Nanobody variants against a DUF2528 family protein

A glutamate on a glycine-rich loop marks the site addressed here, on a DUF2528 family protein from Enterobacterales. Phenylalanines and other hydrophobic residues from nearby helices and loops make up much of the remaining surface.

Target sequence: MSDVKRYEIIWDAHEDAPVLTVEIDHSICTDVSLHQINNFFINAEDRYLDSDCDITVTVLKMLAVFCFTEQTYQGWNVEGLIDLFKDGNVEGWPPMNGSEGIKILACDVPGVHYDDMEVEEVS

Starting nanobody (VHH) sequence: EVQLLESGGGEVQPGGSLRLSCAASGFTFSDYYMSWYRQAPGKQREWVSTINFNGYASYAESVKGRFTISRDNAKNTLYLQMSSLRAEDTAVYYCAAREATDDIFSRLDGSSVDYWGQGTLVTVKP

This is the structural model for those sequences.
């Protein structure tokens, strides 16, 4: 049975509140798969506990950190962002084209805005 | 002095199997991500597989299901069990060590590798 769910991950603390949109087919990208992704990296247990033991939330937050970091510097379109994960090129992550049950649908580019800067003399 | 000494390379027929070993010394092996890379003649070096300090592994798509990375932290040894070998697997295979950090999103160009082995040649006959 297919078990497809769509998620939005919002960087709410950022003024523009950029959004990553991801689709997971949980019949393919299972809890076992999601735990393997999380456990590849250091501090896995702390992330899991911080997300109330929800492995989907855990992994989606990790993916959002990567994607927003990339988008701040590179500004990929969706196809370009997906292509970064092609052929295992991002260590510890499956392809993001849906072939292993997780697919990036959209990712905003976080802004760095002149008007957000404040200057303070500190001497 | 840090050393990574690969062994177990050789010639094999298509469909055959080999087990590579990498003996490590001079650093705290259990604190390191350990990887295999390979370089075919005339090609750029490419990532094959990585195993973290706790035994969780990641694989390049081209080897997934055929290769198994493992480590023995008590013996300071990294392994690569290769099966269903193909001609395109012919390469010099390198052991690599990278210190575990808080950075969970590193790319696989090898720039973060702290130590490299000298390599062991694997030849899959046509």
């Amino acid at each position: 049975m297919s078990d497809v769910k769509r998620y939005e991950i919002i960087w709410d603390a950022h003024e523009d509140a950029p959004v990553l949109t991801v689709e997971i087919d949980h019949s393919i990208c299972t809890d076992v798969s999601l735990h393997q992704i999380n456990n590849f990296f250091i501090n896995a247990e702390d992330r899991y506990l911080d997300s109330d033991c929800d492995i989907t939330v855990t992994v989606l937050k990790m993916l959002a950190v990567f994607c927003f970091t990339e988008q701040t510097y590179q500004g990929w379109n969706v196809e370009g962002l997906i292509d970064l994960f092609k052929d295992g090129n991002v260590e510890g992550w499956p392809p993001m084209n849906g072939s292993e049950g997780i697919k990036i649908l959209a990712c905003d580019v976080p802004g760095v805005h002149y008007d957000d800067m404040e200057v303070e003399e500190v001497s | 002095e840090v050393q990574l000494l690969e062994s177990g390379g050789g010639e094999v027929q298509p469909g055959g199997s080999l087990r590579l070993s990498c003996a490590a010394s001079g650093f705290t092996f259990s604190d390191y991500y350990m990887s295999w890379y390979r370089q075919a003649p005339g090609k750029q070096r490419e990532w094959v597989s990585t195993i973290n300090f706790n035994g969780y592994a990641s694989y390049a798509e081209s080897v997934k299901g055929r290769f198994t990375i493992s480590r023995d932290n008590a013996k300071n040894t990294l392994y690569l069990q290769m099966s269903s070998l193909r001609a395109e697997d012919t390469a010099v295979y390198y052991c690599a060590a990278r210190e575990a950090t808080d950075d969970i999103f590193s790319r696989l160009d090898g720039s973060s590798v702290d130590y490299w082995g000298q390599g062991t040649l694997v030849t899959v006959k046509p």

Numbering is sequential along each chain, which makes this target glutamate Glu91. All structures and effects come from comparing computed models of the complex, and none is measured. Each variant is made from, and compared with, the best design so far.

(1) After R107V, the binder is predicted to bind about as before. Neither arginine nor valine at this CDR3 position holds a steady contact with the target here, which may explain why losing the charge matters little. The starting design is retained.

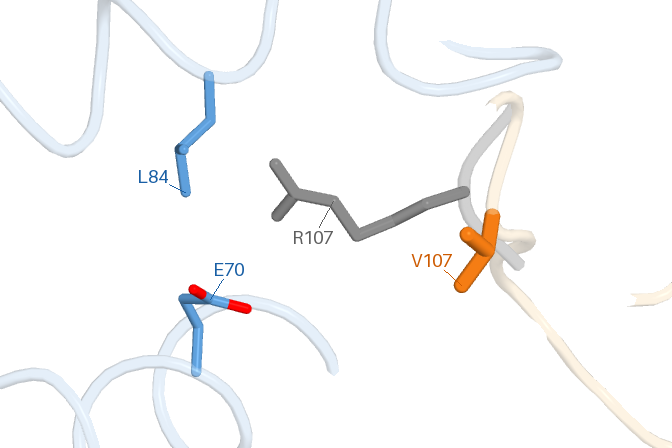
R107V near target Glu70 and Leu84, with the old side chain in gray, the new one in orange and target residues in blue. Only one of the repeated predictions is pictured each time, with dashes for its possible hydrogen bonds; the text goes by what most predictions agree on, which may be fewer bonds.

(2) If the binder takes on L108T, its engagement with the target is expected to be enhanced. In CDR3, Leu108 rests against target Asn89, Val90 and Glu91. Threonine still touches Glu91 and hydrogen-bonds to the Gly88 backbone, while its main chain pairs with that of Asn89. Binder Ser106 also exchanges its hydrogen bond to Glu91 for one between their backbones. A small hydroxyl-bearing residue seems to suit the exposed main chain of this target loop, and the edit is carried forward.

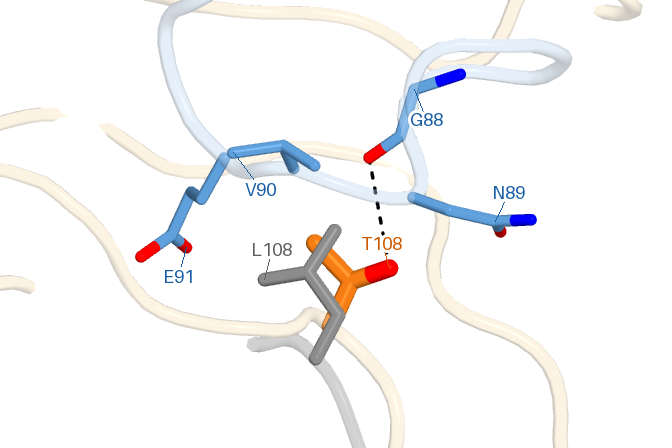
L108T beside target Gly88, Asn89, Val90 and Glu91.

(3) Predicted binding, given R98S, drops sharply. Arg98 in CDR3 forms a salt bridge with target Glu91, whereas the short, neutral serine makes no lasting contact. New hydrogen bonds from binder Tyr33 to the target Ile42 backbone, and from binder Ser106 to Glu91, apparently cannot replace the charge pair. Arg98 stays.

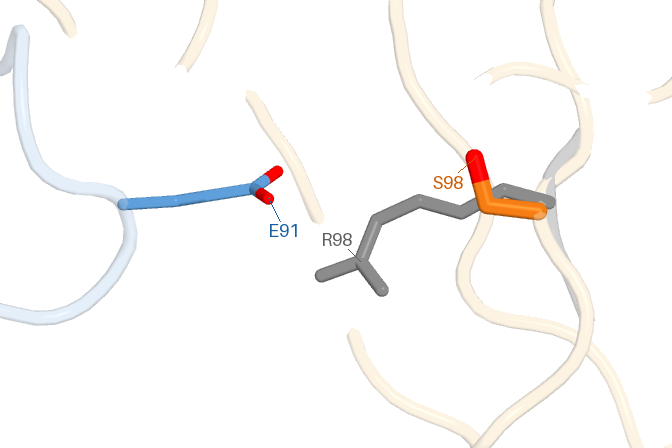
R98S with target Glu91.

(4) Variant A100L, modelled against the target, shows essentially no change in affinity. Ala100 in CDR3 only grazes target Ile42. Leucine packs against it, but binder Tyr33 loses its hydrogen bond to the target Phe40 backbone. The effects may cancel, and the edit is set aside.

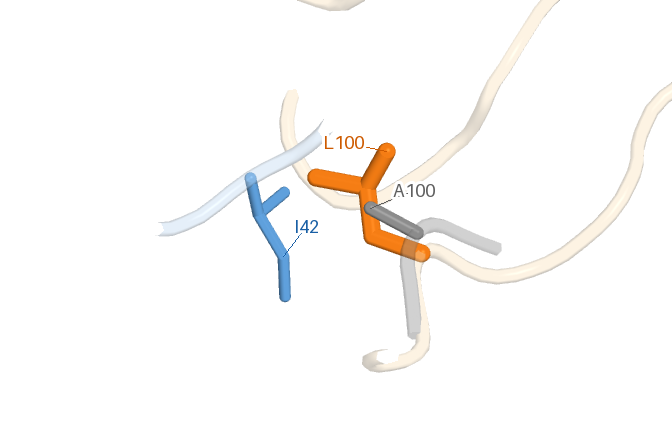
A100L with target Ile42.

(5) After T108K, the binder is predicted to bind far more loosely. Thr108 hydrogen-bonds to the target backbone at Gly88 and Asn89. The lysine variant cannot be placed reliably on the target, so its contacts are unknown, but a long, charged side chain plausibly cannot reproduce threonine's close fit. Thr108 stays.

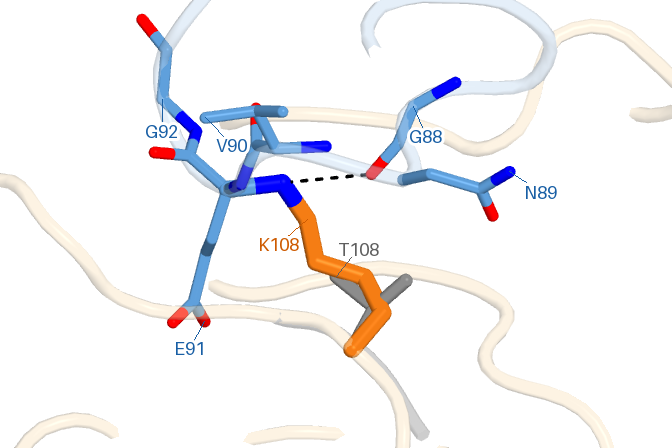
T108K beside the target loop from Gly88 to Gly92.

(6) With R107I, the binder's engagement is expected to be preserved. In the best design so far, Arg107 forms a salt bridge with target Glu70, and isoleucine instead lies against target Val90. Exchanging a charge pair for a hydrophobic contact appears to be an even trade, and arginine remains.

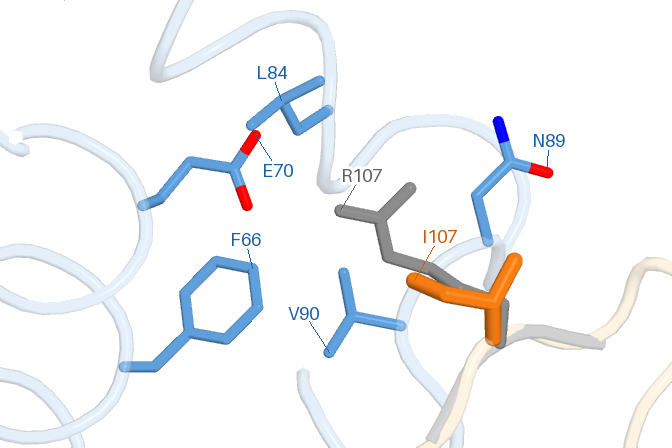
R107I among target Phe66, Glu70, Leu84, Asn89 and Val90.

(7) Computed binding, given A57F, stays level. Alanine and phenylalanine alike only brush target Phe40 from this CDR2 position, so the ring seems to find little to bury. Binder Asp102 loses its hydrogen bond to target Asn43 without evident cost. The edit is not kept.

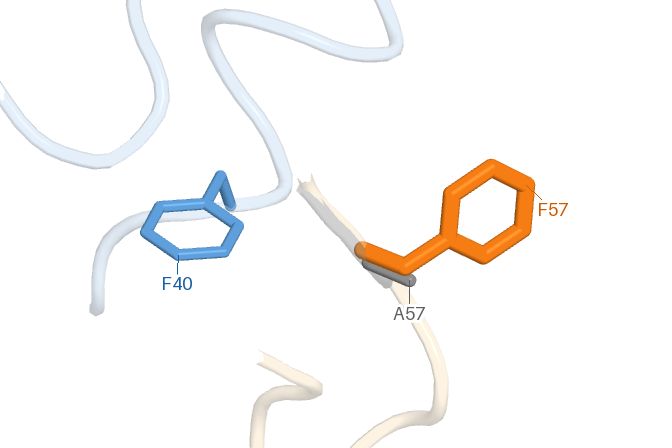
A57F with target Phe40.

(8) The variant combining Y56Q and T108Y shows a large loss in predicted affinity. Tyr56 in CDR2 hydrogen-bonds to target Asn39 and lies over Asn39 and Phe40, while Thr108 holds the target backbone at Gly88 and Asn89. With both replaced, no trustworthy arrangement of the complex emerges, and this variant alone cannot apportion the loss. Neither edit is kept.

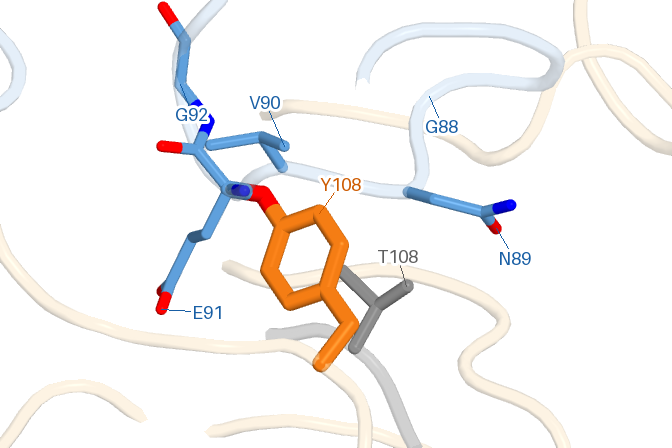
T108Y beside target Gly88, Asn89, Val90, Glu91 and Gly92.

(9) After Y56V, the binder is expected to bind more loosely. Valine still touches target Asn39 and Phe40 but cannot make tyrosine's hydrogen bond to Asn39. The missing hydroxyl, the smaller surface or both may account for the decline. Tyr56 stays.

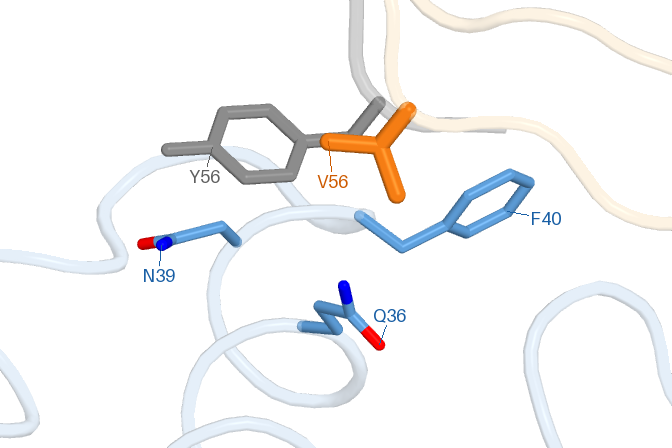
Y56V near target Gln36, Asn39 and Phe40.

(10) If the binder takes on S106R, its modelled engagement is enhanced. Serine and arginine at this CDR3 position make the same main-chain hydrogen bond with the backbone of target Glu91, and binder Asp102 loses its bond to target Asn43. These contacts do not explain the gain, although added positive charge may suit an acidic target. The edit is carried forward.

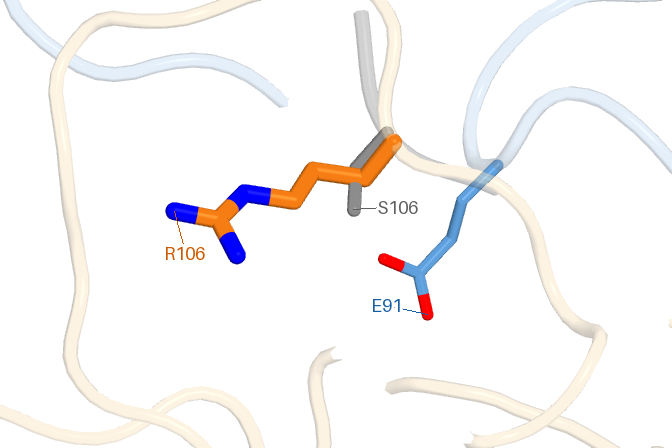
S106R with target Glu91.

(11) Predicted binding, given T50A and I104V together, drops. In CDR2, Ala50 still touches target Phe40 and Glu91 but lacks threonine's hydrogen bond to Glu91. In CDR3, Val104 keeps isoleucine's contact with target Met62 and its backbone bond to Trp93, yet no longer reaches Phe41. Binder Tyr56 also loses its bond to Asn39. New contacts from binder Trp47, Ser58 and Glu61, to target Glu91, Gly92 and Pro95 respectively, seem not to compensate. Either shortened side chain could be responsible, and neither is kept.

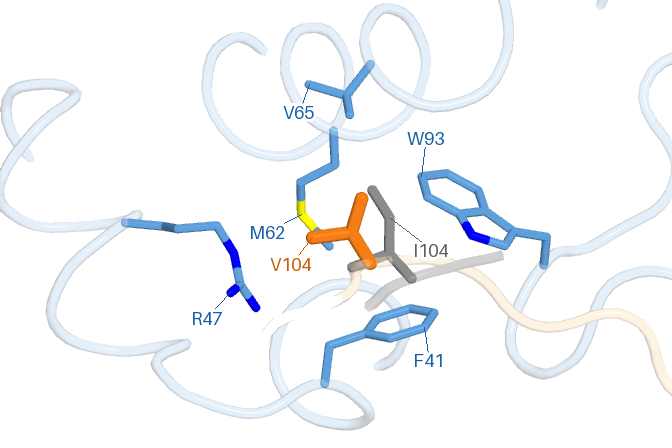
I104V among target Phe41, Arg47, Met62, Val65 and Trp93.

(12) Variant S58Y shows no appreciable change in computed affinity. Ser58 in CDR2 touches target Phe40, and tyrosine extends to Gln36 and Gly92, hydrogen-bonding to the latter's backbone. The main chain of binder Ala57 also bonds to Gln36, and binder Arg107 meets target Val90. Why this broader contact brings no benefit is unclear. Serine remains.

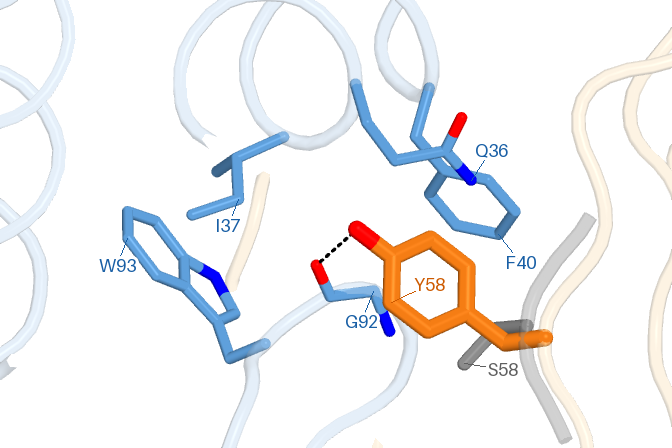
S58Y among target Gln36, Ile37, Phe40, Gly92 and Trp93.

(13) After T108R, the binder is predicted to bind much more loosely. As with lysine, the model finds no dependable placement to compare with threonine's hold on target Gly88 and Asn89. Positive charge on a long side chain seems unsuited to this position, despite the nearby Glu91. The edit is discarded.

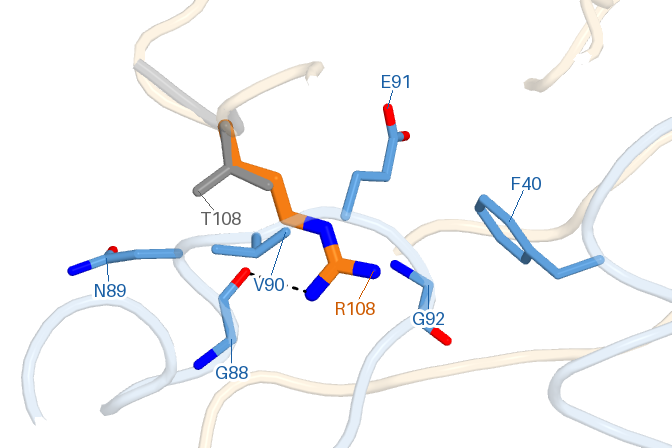
T108R with target Phe40 and the loop from Gly88 to Gly92.

(14) If the binder takes on T108Y alone, its engagement is expected to be severely impaired. Tyrosine lies against target Gly88, Asn89 and Glu91 and preserves the main-chain pairing with Asn89, but threonine's hydrogen bond to Gly88 is gone. Although binder Arg106 gains packing against Glu91, binder Tyr56 and Ile104 lose their bonds to target Asn39 and Trp93. The bulky ring may therefore disturb the wider interface, and it could suffice to explain variant 8. Threonine stays.

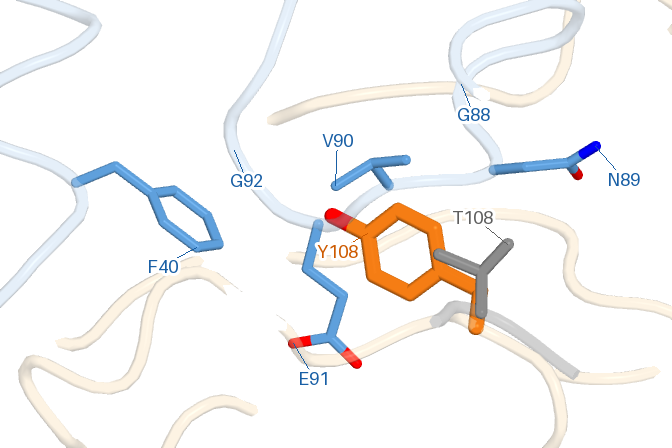
T108Y with target Phe40 and the loop from Gly88 to Gly92.

(15) Modelled binding, given F105Y and R107V, drops steeply. In CDR3, Tyr105 rests against target Phe66 as phenylalanine does, while Val107 gives up the salt bridge to target Glu70 and only skims Asn89. Because valine and isoleucine are tolerated at 107 in earlier backgrounds, suspicion falls on the new hydroxyl in hydrophobic surroundings, but no variant isolates it. Neither edit is kept.

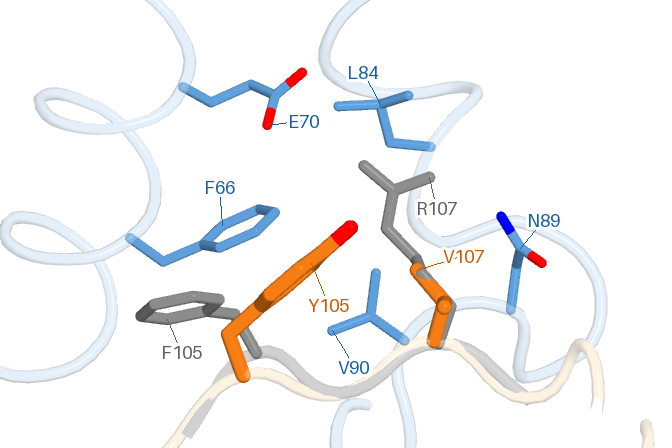
F105Y and R107V among target Phe66, Glu70, Leu84, Asn89 and Val90.

(16) The variant combining F53M and I104L shows a gain in predicted affinity. In CDR2, Phe53 packs against target Ile42, which methionine scarcely reaches. Leu104 retains the contacts with target Phe41, Met62 and Trp93 and adds Val65. Elsewhere, binder Tyr33 and Trp47 settle against target Ile42 and Glu91 respectively, and binder Ser58 bonds to the Gly92 backbone. Leucine may fit the hydrophobic patch better, though the edits cannot be credited separately. Both are carried forward.

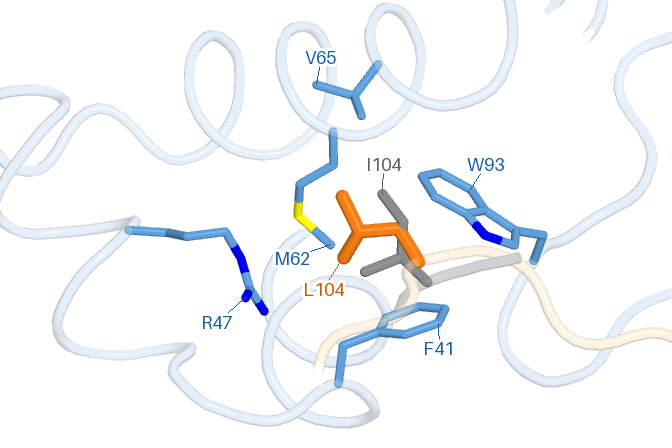
I104L among target Phe41, Arg47, Met62, Val65 and Trp93.

The best design overall is variant 16, which carries F53M, I104L, S106R and L108T. It is predicted to bind far better than the starting design, and its interface is modelled with confidence.

Final sequence: EVQLLESGGGEVQPGGSLRLSCAASGFTFSDYYMSWYRQAPGKQREWVSTINMNGYASYAESVKGRFTISRDNAKNTLYLQMSSLRAEDTAVYYCAAREATDDLFRRTDGSSVDYWGQGTLVTVKP

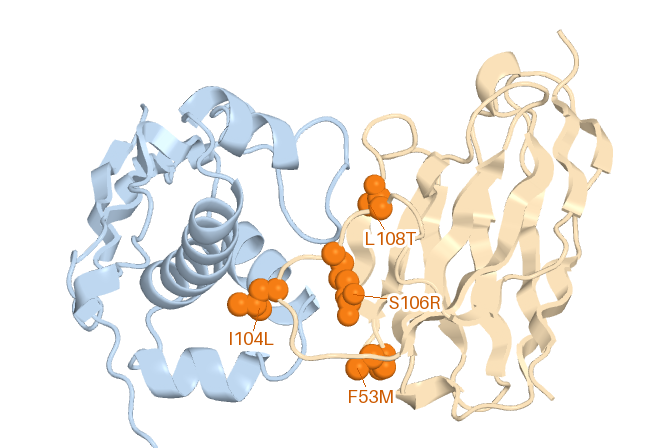
The whole final complex, with the target in pale blue, the binder in pale orange and side chains that differ from the start as orange spheres.

The predictions favor a binder that surrounds target Glu91 and bonds to the backbone of its loop. Binder Arg98 supplies the salt bridge, Thr50 a hydrogen bond, and Thr108 a small polar side chain against Gly88 and Asn89. Arginine is preferred to serine at 106, for uncertain reasons. On the target's hydrophobic surface, the favored design sets Leu104 against Phe41, Met62 and Val65, and Phe105 against Phe66 and Val90. Binder Tyr56 covers target Asn39, while Tyr33 and Asn52, neither of them varied, bond to the adjacent target backbone.

The models disfavor losing the charge at binder position 98, placing long or bulky residues at 108, and shrinking Tyr56 to valine. They also disfavor T50A with I104V, and F105Y with R107V. Single edits at 57, 58, 100 and 107 leave predicted binding about level, even where they add contacts.